# Substitutions in an antibody Fv against a Triticinae PAZ domain

## The target surface and the starting design

A methionine on a β-strand gives this site its character: it offers an antibody a flexible, greasy side chain in a neighbourhood rich in acidic residues. It belongs to a PAZ domain-containing protein from Triticinae; PAZ domains are best known for binding the ends of small RNAs. The binder is an antibody Fv, with one heavy-chain and one light-chain variable domain. Structures and outcomes alike are computed here, and no binding has been measured.

Target sequence: MGLSLNIDMSSTAFIEALPVIDFVAQILGKDVMSRPLSDANRIKIKKALRGVKVEVTHRENVRRKYRISGVTAQPTHELIFPIDDQMNMKSVVEYFKEMYGFTIQQSHLPCLMVGNQKKANYLPMEPARLLRVRDTQRG

Starting design, heavy chain then light chain: VH: EVQLQQSGAELVRPGASVKLSCTASGFTFTNYLSHWVKQRPEQGLEWIGRILASQDLIRYAPKFQDKATITADTSSNTAYLQLSSLTSEDTAVYYCTRGNRIRPNVMDYWGQGTTLTVSS VL: DIQMTQTTSSLSASLGDRVTISCRASQDIGDKLNWYQQKPDGTVKLLIYYATNLQSGVPSRFSGSGSGTDYSLTISNLEQEDIATYFCQQSKNSPFTFGGGTKVEIK

Predicted complex (target, then binder):
């Protein structure tokens, strides 16, 4: 009977979604997370997060996935960017509140950088979840 | 403390150009928008344009597109407004302002103003 | 361009009066309405941002109200230091435009 083999195969493969905030807190410690990060700590989390896949939770009914290319030097509350080709400017904090109804609570933390350098896409850590595959050696 | 220190009053002739300056202190100049605002006597306030110095992102109000040039020098924390082909209509007080960190088009600090007089 | 109109160019009031200054936008600006105070010496300060929010350090006698196209600034208890010209500004769309100003004088 082939039914038992199907159950075994499906039950052993899953992706664990760990909040990026919790991952960074494991690396740096909770006390460090309550304050602006030093350059040394920022570099430490940049190395740990570079190339890691994340999914976002801030969009209604959309679970878009990204690959982290870095973290910003500035805290999230200092980031301002053009939202369109006419160079209309918004802060990341205001953009997430207005576009997604998402209030960033820990805006002193850096943003994740996703996408290529020609299009700076900022993703706050709070709505991001790590995509953990059981075999991380494949990269 | 946050300060925006503007250059001194200017008296210039029609047809000339002038470059006004605004030196910032007490905040990370390159991460804030710098706006320029014109005030003529009895005529209120007009937004000229703004710059985000860290990325050299500049925008002008359409009426100032051919009159004004906004630049910045990140090494000296200074924003500049250059006005060309001056006429009597350019006689005004010019303010530099800082955009708020979260609401960048809200001007939360203002310089003292620079008086420009265009006279023959 | 969004036009901002302050129909009252000047007003006189007594110390302790409640003063209301009106501002009208030519289209809906989604509460992106800011109020500035310009003292006689030319000093300009932000009072209210986004229609109702009091800027840090501004006395609580100042308040803002309104939505859509119609906005007001209220001074609940006029003081001598409130002699100034008050400007509204929309920050919804570039170019960011100002009202013509309302000068407040003491009787």
């Amino acid at each position: 009977m082939g039914l038992s083999l199907n159950i075994d195969m499906s039950s052993t493969a899953f992706i664990e979604a760990l909040p990026v905030i919790d991952f960074v807190a494991q690396i740096l410690g909770k006390d460090v997370m309550s304050r602006p990060l030093s350059d040394a700590n920022r570099i430490k989390i940049k190395k740990a997060l570079r190339g890691v896949k994340v999914e976002v939770t801030h969009r209604e009914n959309v679970r878009r996935k990204y690959r982290i290319s870095g973290v910003t030097a500035q805290p999230t509350h200092e980031l301002i960017f053009p939202i369109d080709d006419q160079m209309n400017m918004k802060s990341v904090v205001e953009y997430f509140k207005e576009m997604y109804g998402f209030t960033i609570q820990q805006s002193h933390l850096p943003c994740l950088m996703v996408g290529n350098q020609k299009k700076a896409n900022y993703l706050p850590m709070e709505p991001a979840r790590l995509l953990r595959v059981r075999d991380t050696q494949r990269g | 403390e946050v300060q925006l220190q503007q250059s001194g009053a200017e008296l210039v002739r029609p047809g000339a150009s002038v470059k006004l300056s605004c030196t910032a202190s007490g905040f990370t100049f390159t991460n804030y928008l710098s706006h320029w605002v014109k005030q003529r006597p009895e005529q209120g306030l007009e937004w000229i344009g703004r710059i985000l110095a860290s990325q050299d992102l500049i925008r002008y109000a359409p009426k100032f597109q051919d009159k004004a040039t906004i630049t910045a020098d990140t090494s000296s924390n200074t924003a500049y407004l250059q006005l060309s082909s001056l006429t009597s209509e350019d006689t005004a007080v010019y303010y530099c302002t800082r955009g708020n960190r979260i609401r960048p088009n809200v001007m939360d600090y203002w310089g003292q103003g620079t008086t420009l007089t265009v006279s023959s | 361009d969004i036009q901002m109109t302050q129909t009252t160019s000047s007003l006189s009031a007594s110390l302790g009066d409640r003063v209301t200054i009106s501002c009208r936008a030519s289209q809906d600006i989604g509460d992106k309405l800011n109020w500035y105070q310009q003292k006689p010496d030319g000093t300009v300060k932000l009072l209210i941002y986004y229609a109702t929010n009091l800027q840090s350090g501004v006395p609580s006698r100042f308040s803002g109200s309104g939505s859509g196209t119609d906005y007001s600034l209220t001074i609940s208890n006029l003081e001598q230091e409130d002699i100034a010209t008050y400007f509204c500004q929309q920050s919804k769309n570039s170019p960011f435009t100002f009202g013509g100003g309302t000068k407040v004088e003491i009787k």

Residues are numbered sequentially along each chain. The methionine is target Met89. Beside it lie target Ile80, Lys90 and Ser91 on strands, and Gln86, Met87 and Asn88 in a loop. Helical residues His77, Glu78, Val93, Glu94 and Glu98 complete the site, three of them acidic.

In the starting design, heavy-chain Leu33, Arg50 and Leu57 cover the methionines, while heavy-chain CDR3 runs along the strand and towards the helices. Light-chain Lys32 and Tyr50 face target Glu98 and Glu94.

## Heavy-chain Leu57Val + light-chain Ser94Asn

Heavy-chain Leu57, in CDR-H2, packs against target Pro82, Met87 and Met89. Light-chain Ser94, in CDR-L3, only grazes target Asn88. With both substitutions, predicted affinity falls by a large margin, and the starting design stands. The model finds no reliable placement for the variant, so its contacts cannot be read. Both changes are modest, and the contacts do not explain so large a loss.

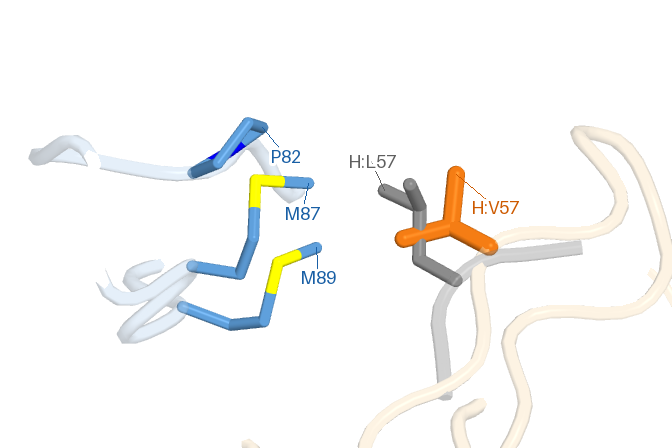
Close-up of heavy-chain Leu57Val (old side chain gray, new one orange) with target Pro82, Met87 and Met89 in blue. Throughout, dashed lines are the polar contacts of just the one model drawn; some don't hold up in repeat predictions, and the text doesn't count them.

## Heavy-chain Asn31Ser + light-chain Ser94Ile

Heavy-chain Asn31, in CDR-H1, hydrogen-bonds to target Glu78, and light-chain Ser94 again starts with its slight touch on Asn88. This design is predicted to bind more tightly and becomes the best design so far. Ser31 keeps the hydrogen bond to Glu78. Ile94 lies lightly against target Gln86, Met87 and Asn88, and heavy-chain Arg59 shifts its packing from Gln86 to Met87. A plausible reason is that a hydrophobic side chain suits the methionine-bearing loop better than serine does, though the pair is not separated.

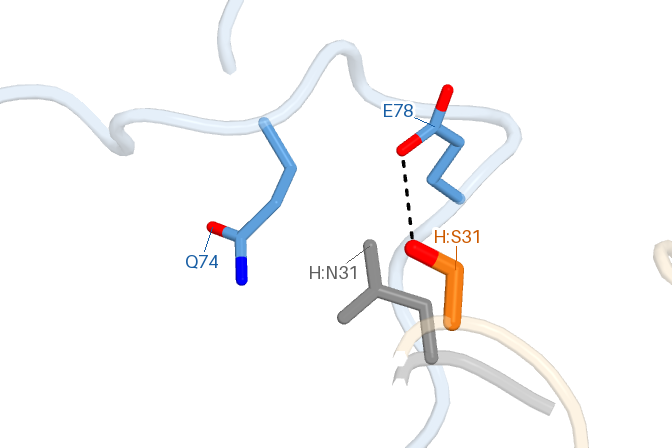
Close-up of heavy-chain Asn31Ser with target Gln74 and Glu78.

## Light-chain Lys32Tyr + light-chain Ile94Ser

Light-chain Lys32, in CDR-L1, forms a salt bridge with target Glu98; the second substitution returns position 94 to serine, giving up the light contacts of Ile94. The result is expected to be a much weaker binder, and the best design so far is retained. Tyr32 hydrogen-bonds to target Lys90 and Glu98 and packs on Glu98, and heavy-chain Arg103 gains salt bridges to Glu94 and Glu98. Yet light-chain Tyr50 loses its contacts with Glu94. The likely cost is the lysine's positive charge, which suits an acidic helix, but the loss of Ile94 may contribute.

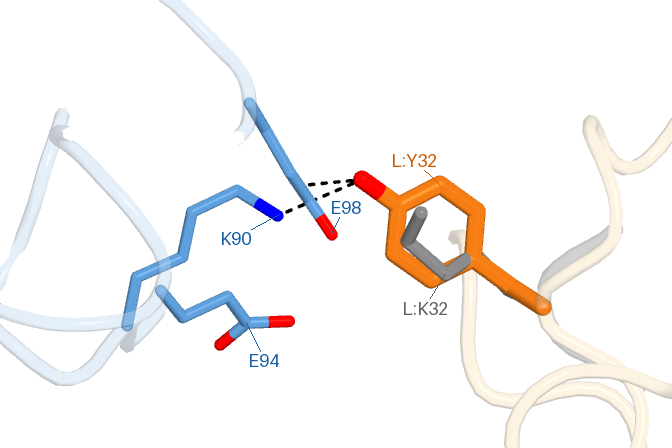
Close-up of light-chain Lys32Tyr with target Lys90, Glu94 and Glu98.

## Heavy-chain Ser31Asn + Arg50Gly + Leu52Asp

Ser31 hydrogen-bonds to target Glu78. Arg50, in CDR-H2, hydrogen-bonds to the backbone of Met87 and packs on Met89, while Leu52 lies close to Ile80 and Met89. The triple substitution is predicted to destabilize the complex severely, and it is not kept. No dependable pose emerges. Asn31 is the starting residue, so suspicion falls on the other two: glycine removes the arginine side chain entirely, and aspartate places a charge beside hydrophobic residues. Their shares remain unknown.

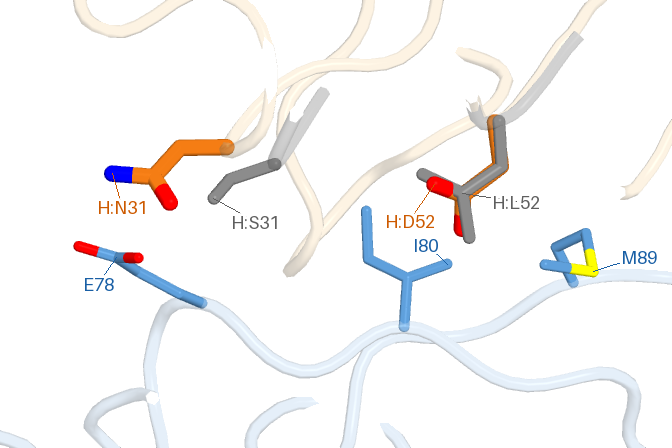
Close-up of heavy-chain Ser31Asn and Leu52Asp, laid onto the earlier design's pose, with target Glu78, Ile80 and Met89.

## Heavy-chain Leu57Asp + light-chain Tyr50Lys

In the best design so far, heavy-chain Leu57 packs on target Pro82 and Met87, and light-chain Tyr50, in CDR-L2, hydrogen-bonds to and packs on Glu94. Together, these substitutions make a design that is expected to be a weaker binder, so neither is carried forward. Asp57 packs on Met89, but Lys50 finds no lasting partner, and heavy-chain Arg59 loses its hydrogen bond to the backbone of Gln86. New contacts from heavy-chain Arg101 to the Glu78 backbone and from light-chain Ile94 to Asn88 do not compensate. Aspartate is probably a poor match for a hydrophobic patch, although the lost tyrosine may matter as much.

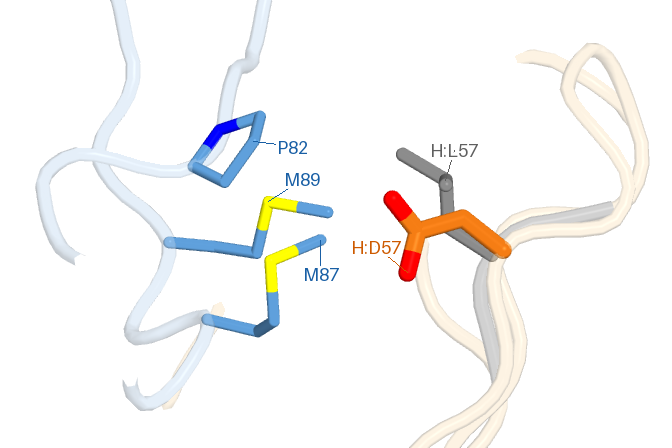
Close-up of heavy-chain Leu57Asp with target Pro82, Met87 and Met89.

## Heavy-chain Ile102Tyr + Pro104Phe

Both positions lie in CDR-H3. Ile102 makes a backbone hydrogen bond to target Ser91 and packs on Val93; Pro104 packs on Ile80, Met89 and Lys90. Predicted affinity drops sharply when both become aromatic, and the best design so far is unchanged. The pose is too uncertain to show what replaces the old contacts. The inference is one of size: two bulky rings may not fit where smaller side chains lie close to the strand.

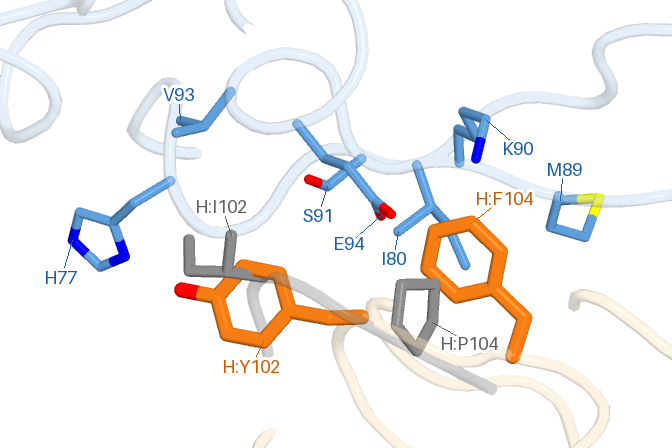
Close-up of heavy-chain Pro104Phe and Ile102Tyr with target His77, Ile80, Met89, Lys90, Ser91, Val93 and Glu94.

## Heavy-chain Ser31Glu + Arg59Lys

Ser31 hydrogen-bonds to target Glu78, while Arg59, in CDR-H2, hydrogen-bonds to the Gln86 backbone and packs on Met87. This pair is predicted to bind far more weakly and is set aside. The model offers no trustworthy contacts for either new residue. Charge suggests a reason: Glu31 would face the like-charged Glu78, whereas Lys59 preserves the positive charge of arginine. The pair alone cannot prove that division.

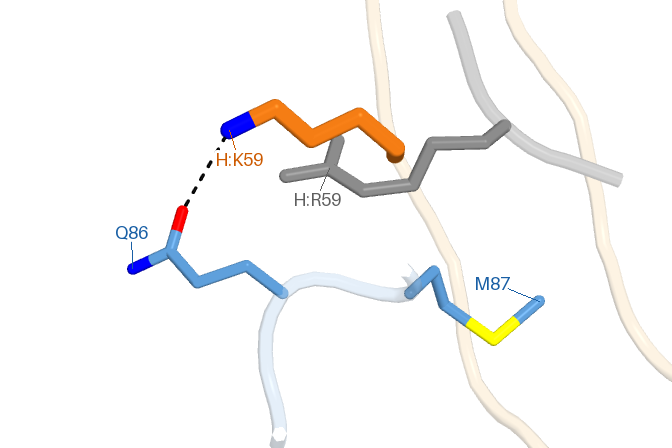
Close-up of heavy-chain Arg59Lys with target Gln86 and Met87.

## Heavy-chain Arg101Thr + light-chain Tyr50Phe

Heavy-chain Arg101, in CDR-H3, packs on target His77 and Glu78; light-chain Tyr50 hydrogen-bonds to and packs on Glu94. The combination is predicted to destabilize the complex, and both original residues stay. Thr101 hydrogen-bonds to the His77 backbone, Phe50 merely skims Glu94 and Glu98, and heavy-chain Pro104 no longer packs on Met89. Both substitutions remove polar or charged groups that can favour an acidic surface, a likely but unseparated cause.

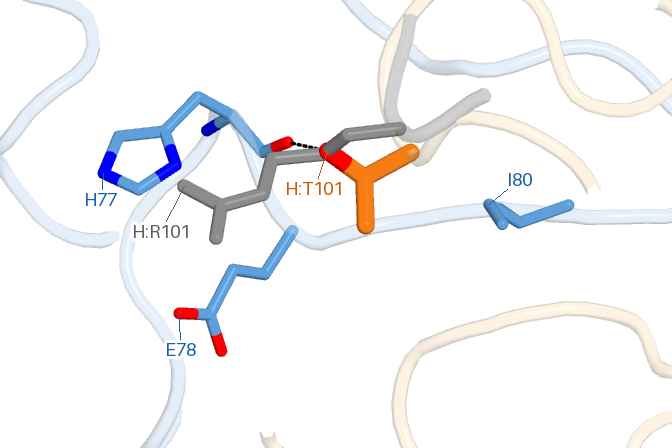
Close-up of heavy-chain Arg101Thr with target His77, Glu78 and Ile80.

## Heavy-chain Asn105Phe + light-chain Lys92Ser

Heavy-chain Asn105, in CDR-H3, hydrogen-bonds through its side chain to the backbone of target Met89. Light-chain Lys92, in CDR-L3, has only a marginal contact with Asn88. Substituting both yields a design expected to be a much weaker binder, and it is rejected. Its placement is unreliable. Phenylalanine cannot replace the asparagine's side-chain hydrogen bond, which makes Asn105 the more probable source of the loss.

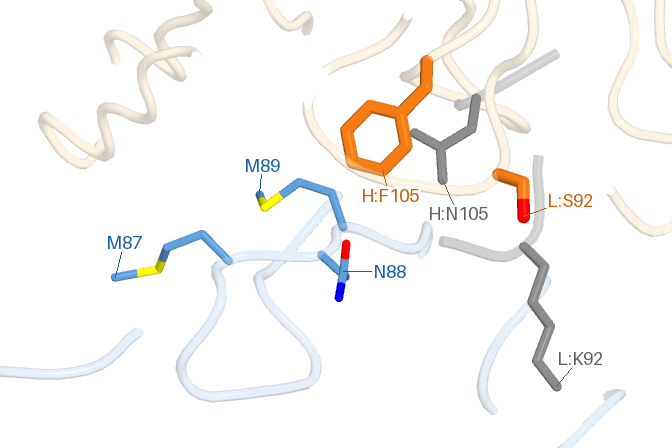
Close-up of heavy-chain Asn105Phe and light-chain Lys92Ser with target Met87, Asn88 and Met89.

## Heavy-chain Ile102Leu + Arg103Gly

Ile102 contributes its backbone hydrogen bond to target Ser91 and its packing on Val93, while neighbouring Arg103 makes a faint contact with Glu94. For this pair, predicted affinity falls heavily, leaving the best design so far in place. Again, no contacts can be read with confidence. Glycine has no side chain and adds flexibility to the loop, which may disturb CDR-H3, but Ile102Leu could also contribute.

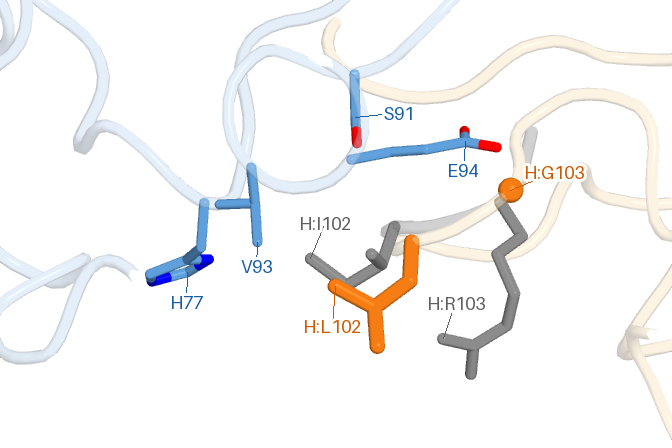
Close-up of heavy-chain Ile102Leu and Arg103Gly with target His77, Ser91, Val93 and Glu94.

## Heavy-chain Arg50Asn + light-chain Lys32Tyr

Heavy-chain Arg50 holds the Met87 backbone and packs on Met89; light-chain Lys32 pairs with Glu98. The double substitution is predicted to bind more weakly and is not adopted. Asn50 makes no stable contact, probably because it is shorter than arginine. Tyr32 again hydrogen-bonds to Lys90 and Glu98 and packs on Glu98. Elsewhere, heavy-chain Gln55 gains a hydrogen bond to the Ile80 backbone, but Ser31 loses its bond to Glu78.

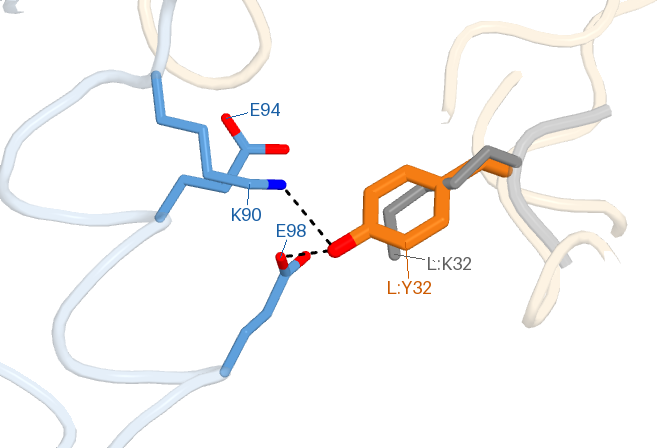
Close-up of light-chain Lys32Tyr with target Lys90, Glu94 and Glu98.

## Heavy-chain Ser31Arg + Leu33Met

Ser31 hydrogen-bonds to target Glu78, and Leu33, also in CDR-H1, packs on Met89. Here predicted affinity is essentially unchanged, and the substitutions are not carried forward. Arg31 packs on Glu78 and forms a salt bridge with it, while Met33 maintains the packing on Met89. The contacts do not explain why the added salt bridge brings no predicted benefit.

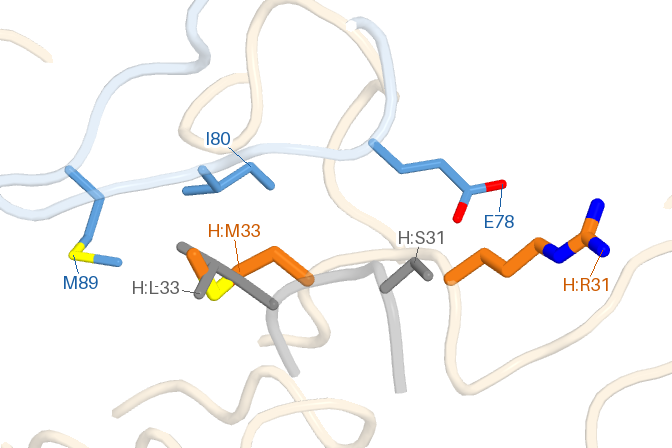
Close-up of heavy-chain Ser31Arg and Leu33Met with target Glu78, Ile80 and Met89.

## Heavy-chain Arg59Lys + Pro104Val

Arg59 hydrogen-bonds to the Gln86 backbone and packs on Met87; Pro104 packs on Ile80, Met89 and Lys90. This design is predicted to stabilize the complex and replaces the best design so far. Lys59 gives up the hydrogen bond but keeps the Met87 packing. Val104 retains all of proline's partners and adds Ser91, consistent with a compact hydrophobic side chain suiting the strand. Arg101 also gains a hydrogen bond to the Glu78 backbone, while Ser31 loses its own to Glu78. The two substitutions are not tested apart.

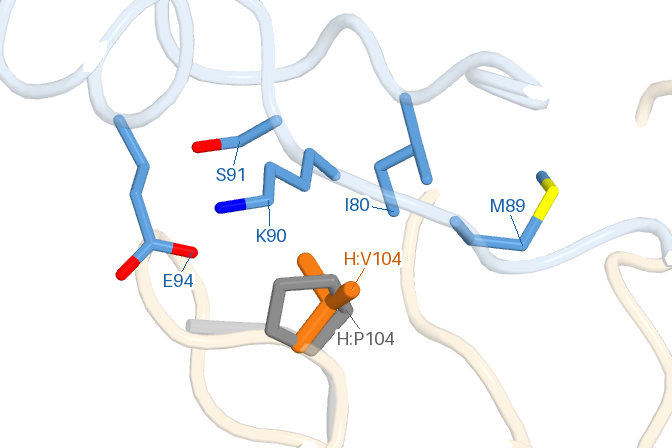
Close-up of heavy-chain Pro104Val with target Ile80, Met89, Lys90, Ser91 and Glu94.

## Heavy-chain Leu57Ala + light-chain Lys92Arg

Heavy-chain Leu57 now packs on target Met87 alone, and light-chain Lys92 lies at the fringe of Asn88. Little changes in predicted affinity, so the best design so far keeps its leucine and lysine. Ala57 has only a faint contact with Met89, Arg92 remains at the edge of Asn88, and heavy-chain Leu33 loses its packing on Met89. One inference is that the leucine's bulk matters little in this context, unless the arginine offsets its loss.

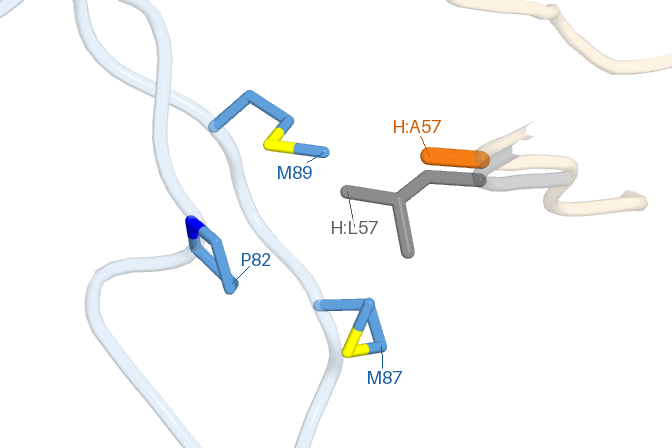
Close-up of heavy-chain Leu57Ala with target Pro82, Met87 and Met89.

## Heavy-chain Phe29Leu + Arg103Tyr + light-chain Asp31Asn

Heavy-chain Phe29, in CDR-H1, and light-chain Asp31, in CDR-L1, have no lasting target contact; heavy-chain Arg103 sits at the margin of Glu94. The triple substitution is expected to be a stronger binder and becomes the new best. Tyr103 packs on Glu94, while Leu29 and Asn31 still touch nothing steadily. Some contacts disappear, including Leu33 on Met89 and Lys59 on Met87. Tyrosine's broad ring may explain part of the gain, but the other two substitutions could also contribute.

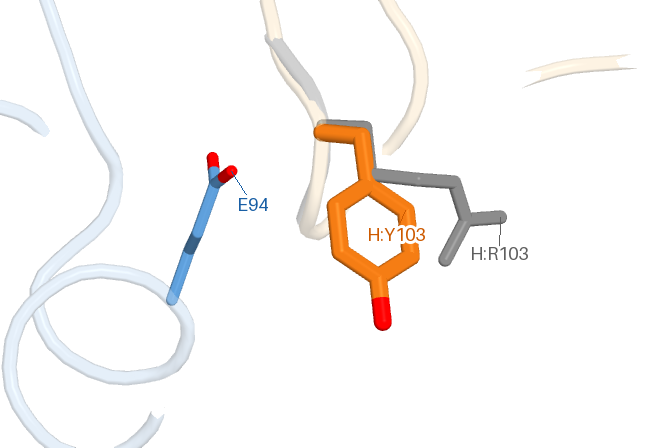
Close-up of heavy-chain Arg103Tyr with target Glu94.

## The final design

The last design described is the overall best, and its predicted affinity is far higher than that of the starting design. It combines heavy-chain Phe29Leu, Asn31Ser, Arg59Lys, Arg103Tyr and Pro104Val with light-chain Asp31Asn and Ser94Ile.

Final design, heavy chain then light chain: VH: EVQLQQSGAELVRPGASVKLSCTASGFTLTSYLSHWVKQRPEQGLEWIGRILASQDLIKYAPKFQDKATITADTSSNTAYLQLSSLTSEDTAVYYCTRGNRIYVNVMDYWGQGTTLTVSS VL: DIQMTQTTSSLSASLGDRVTISCRASQDIGNKLNWYQQKPDGTVKLLIYYATNLQSGVPSRFSGSGSGTDYSLTISNLEQEDIATYFCQQSKNIPFTFGGGTKVEIK

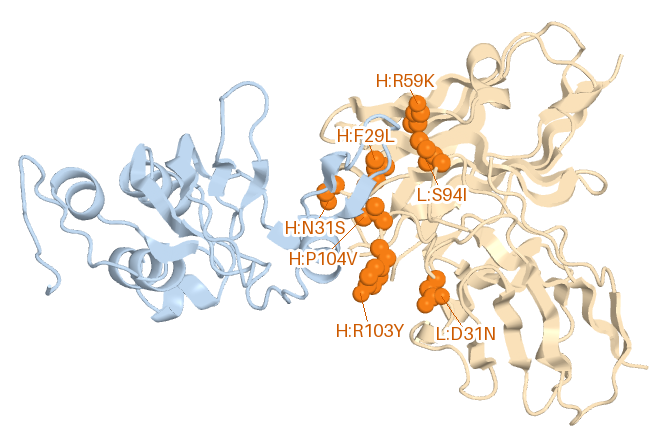
The whole final complex, target pale blue and binder pale orange, with side chains that differ from the start shown as orange spheres.

## What this target wants from a binder

The predictions favor a heavy chain that lies along the Met89 strand and a light chain that meets the acidic helix. In the final model, heavy-chain Arg50 reaches the Met87 backbone and packs on Met89, and Asn105 holds the Met89 backbone. Both are best kept, since every design that replaces either is predicted to be weaker, though always alongside other changes. Ile102 and Val104 favor compact hydrophobic side chains; the paired aromatics fare badly. At position 103, tyrosine appears in a better design and glycine in a much worse one, so a side chain that can cover Glu94 seems preferable.

Near the acidic residues, the predictions favor light-chain Lys32 opposite Glu98, light-chain Tyr50 against Glu94 and heavy-chain Arg101 beside Glu78. At heavy-chain position 31, small polar serine serves well, arginine brings no gain, and glutamate is best avoided. Light-chain Ile94 suits the Asn88 loop. Heavy-chain position 57 resists a simple rule: alanine is tolerated in one pairing, while valine and aspartate appear in weaker ones. Acidic side chains facing the methionines or the glutamates are the clearest risk, but because substitutions were always combined, these lessons remain provisional.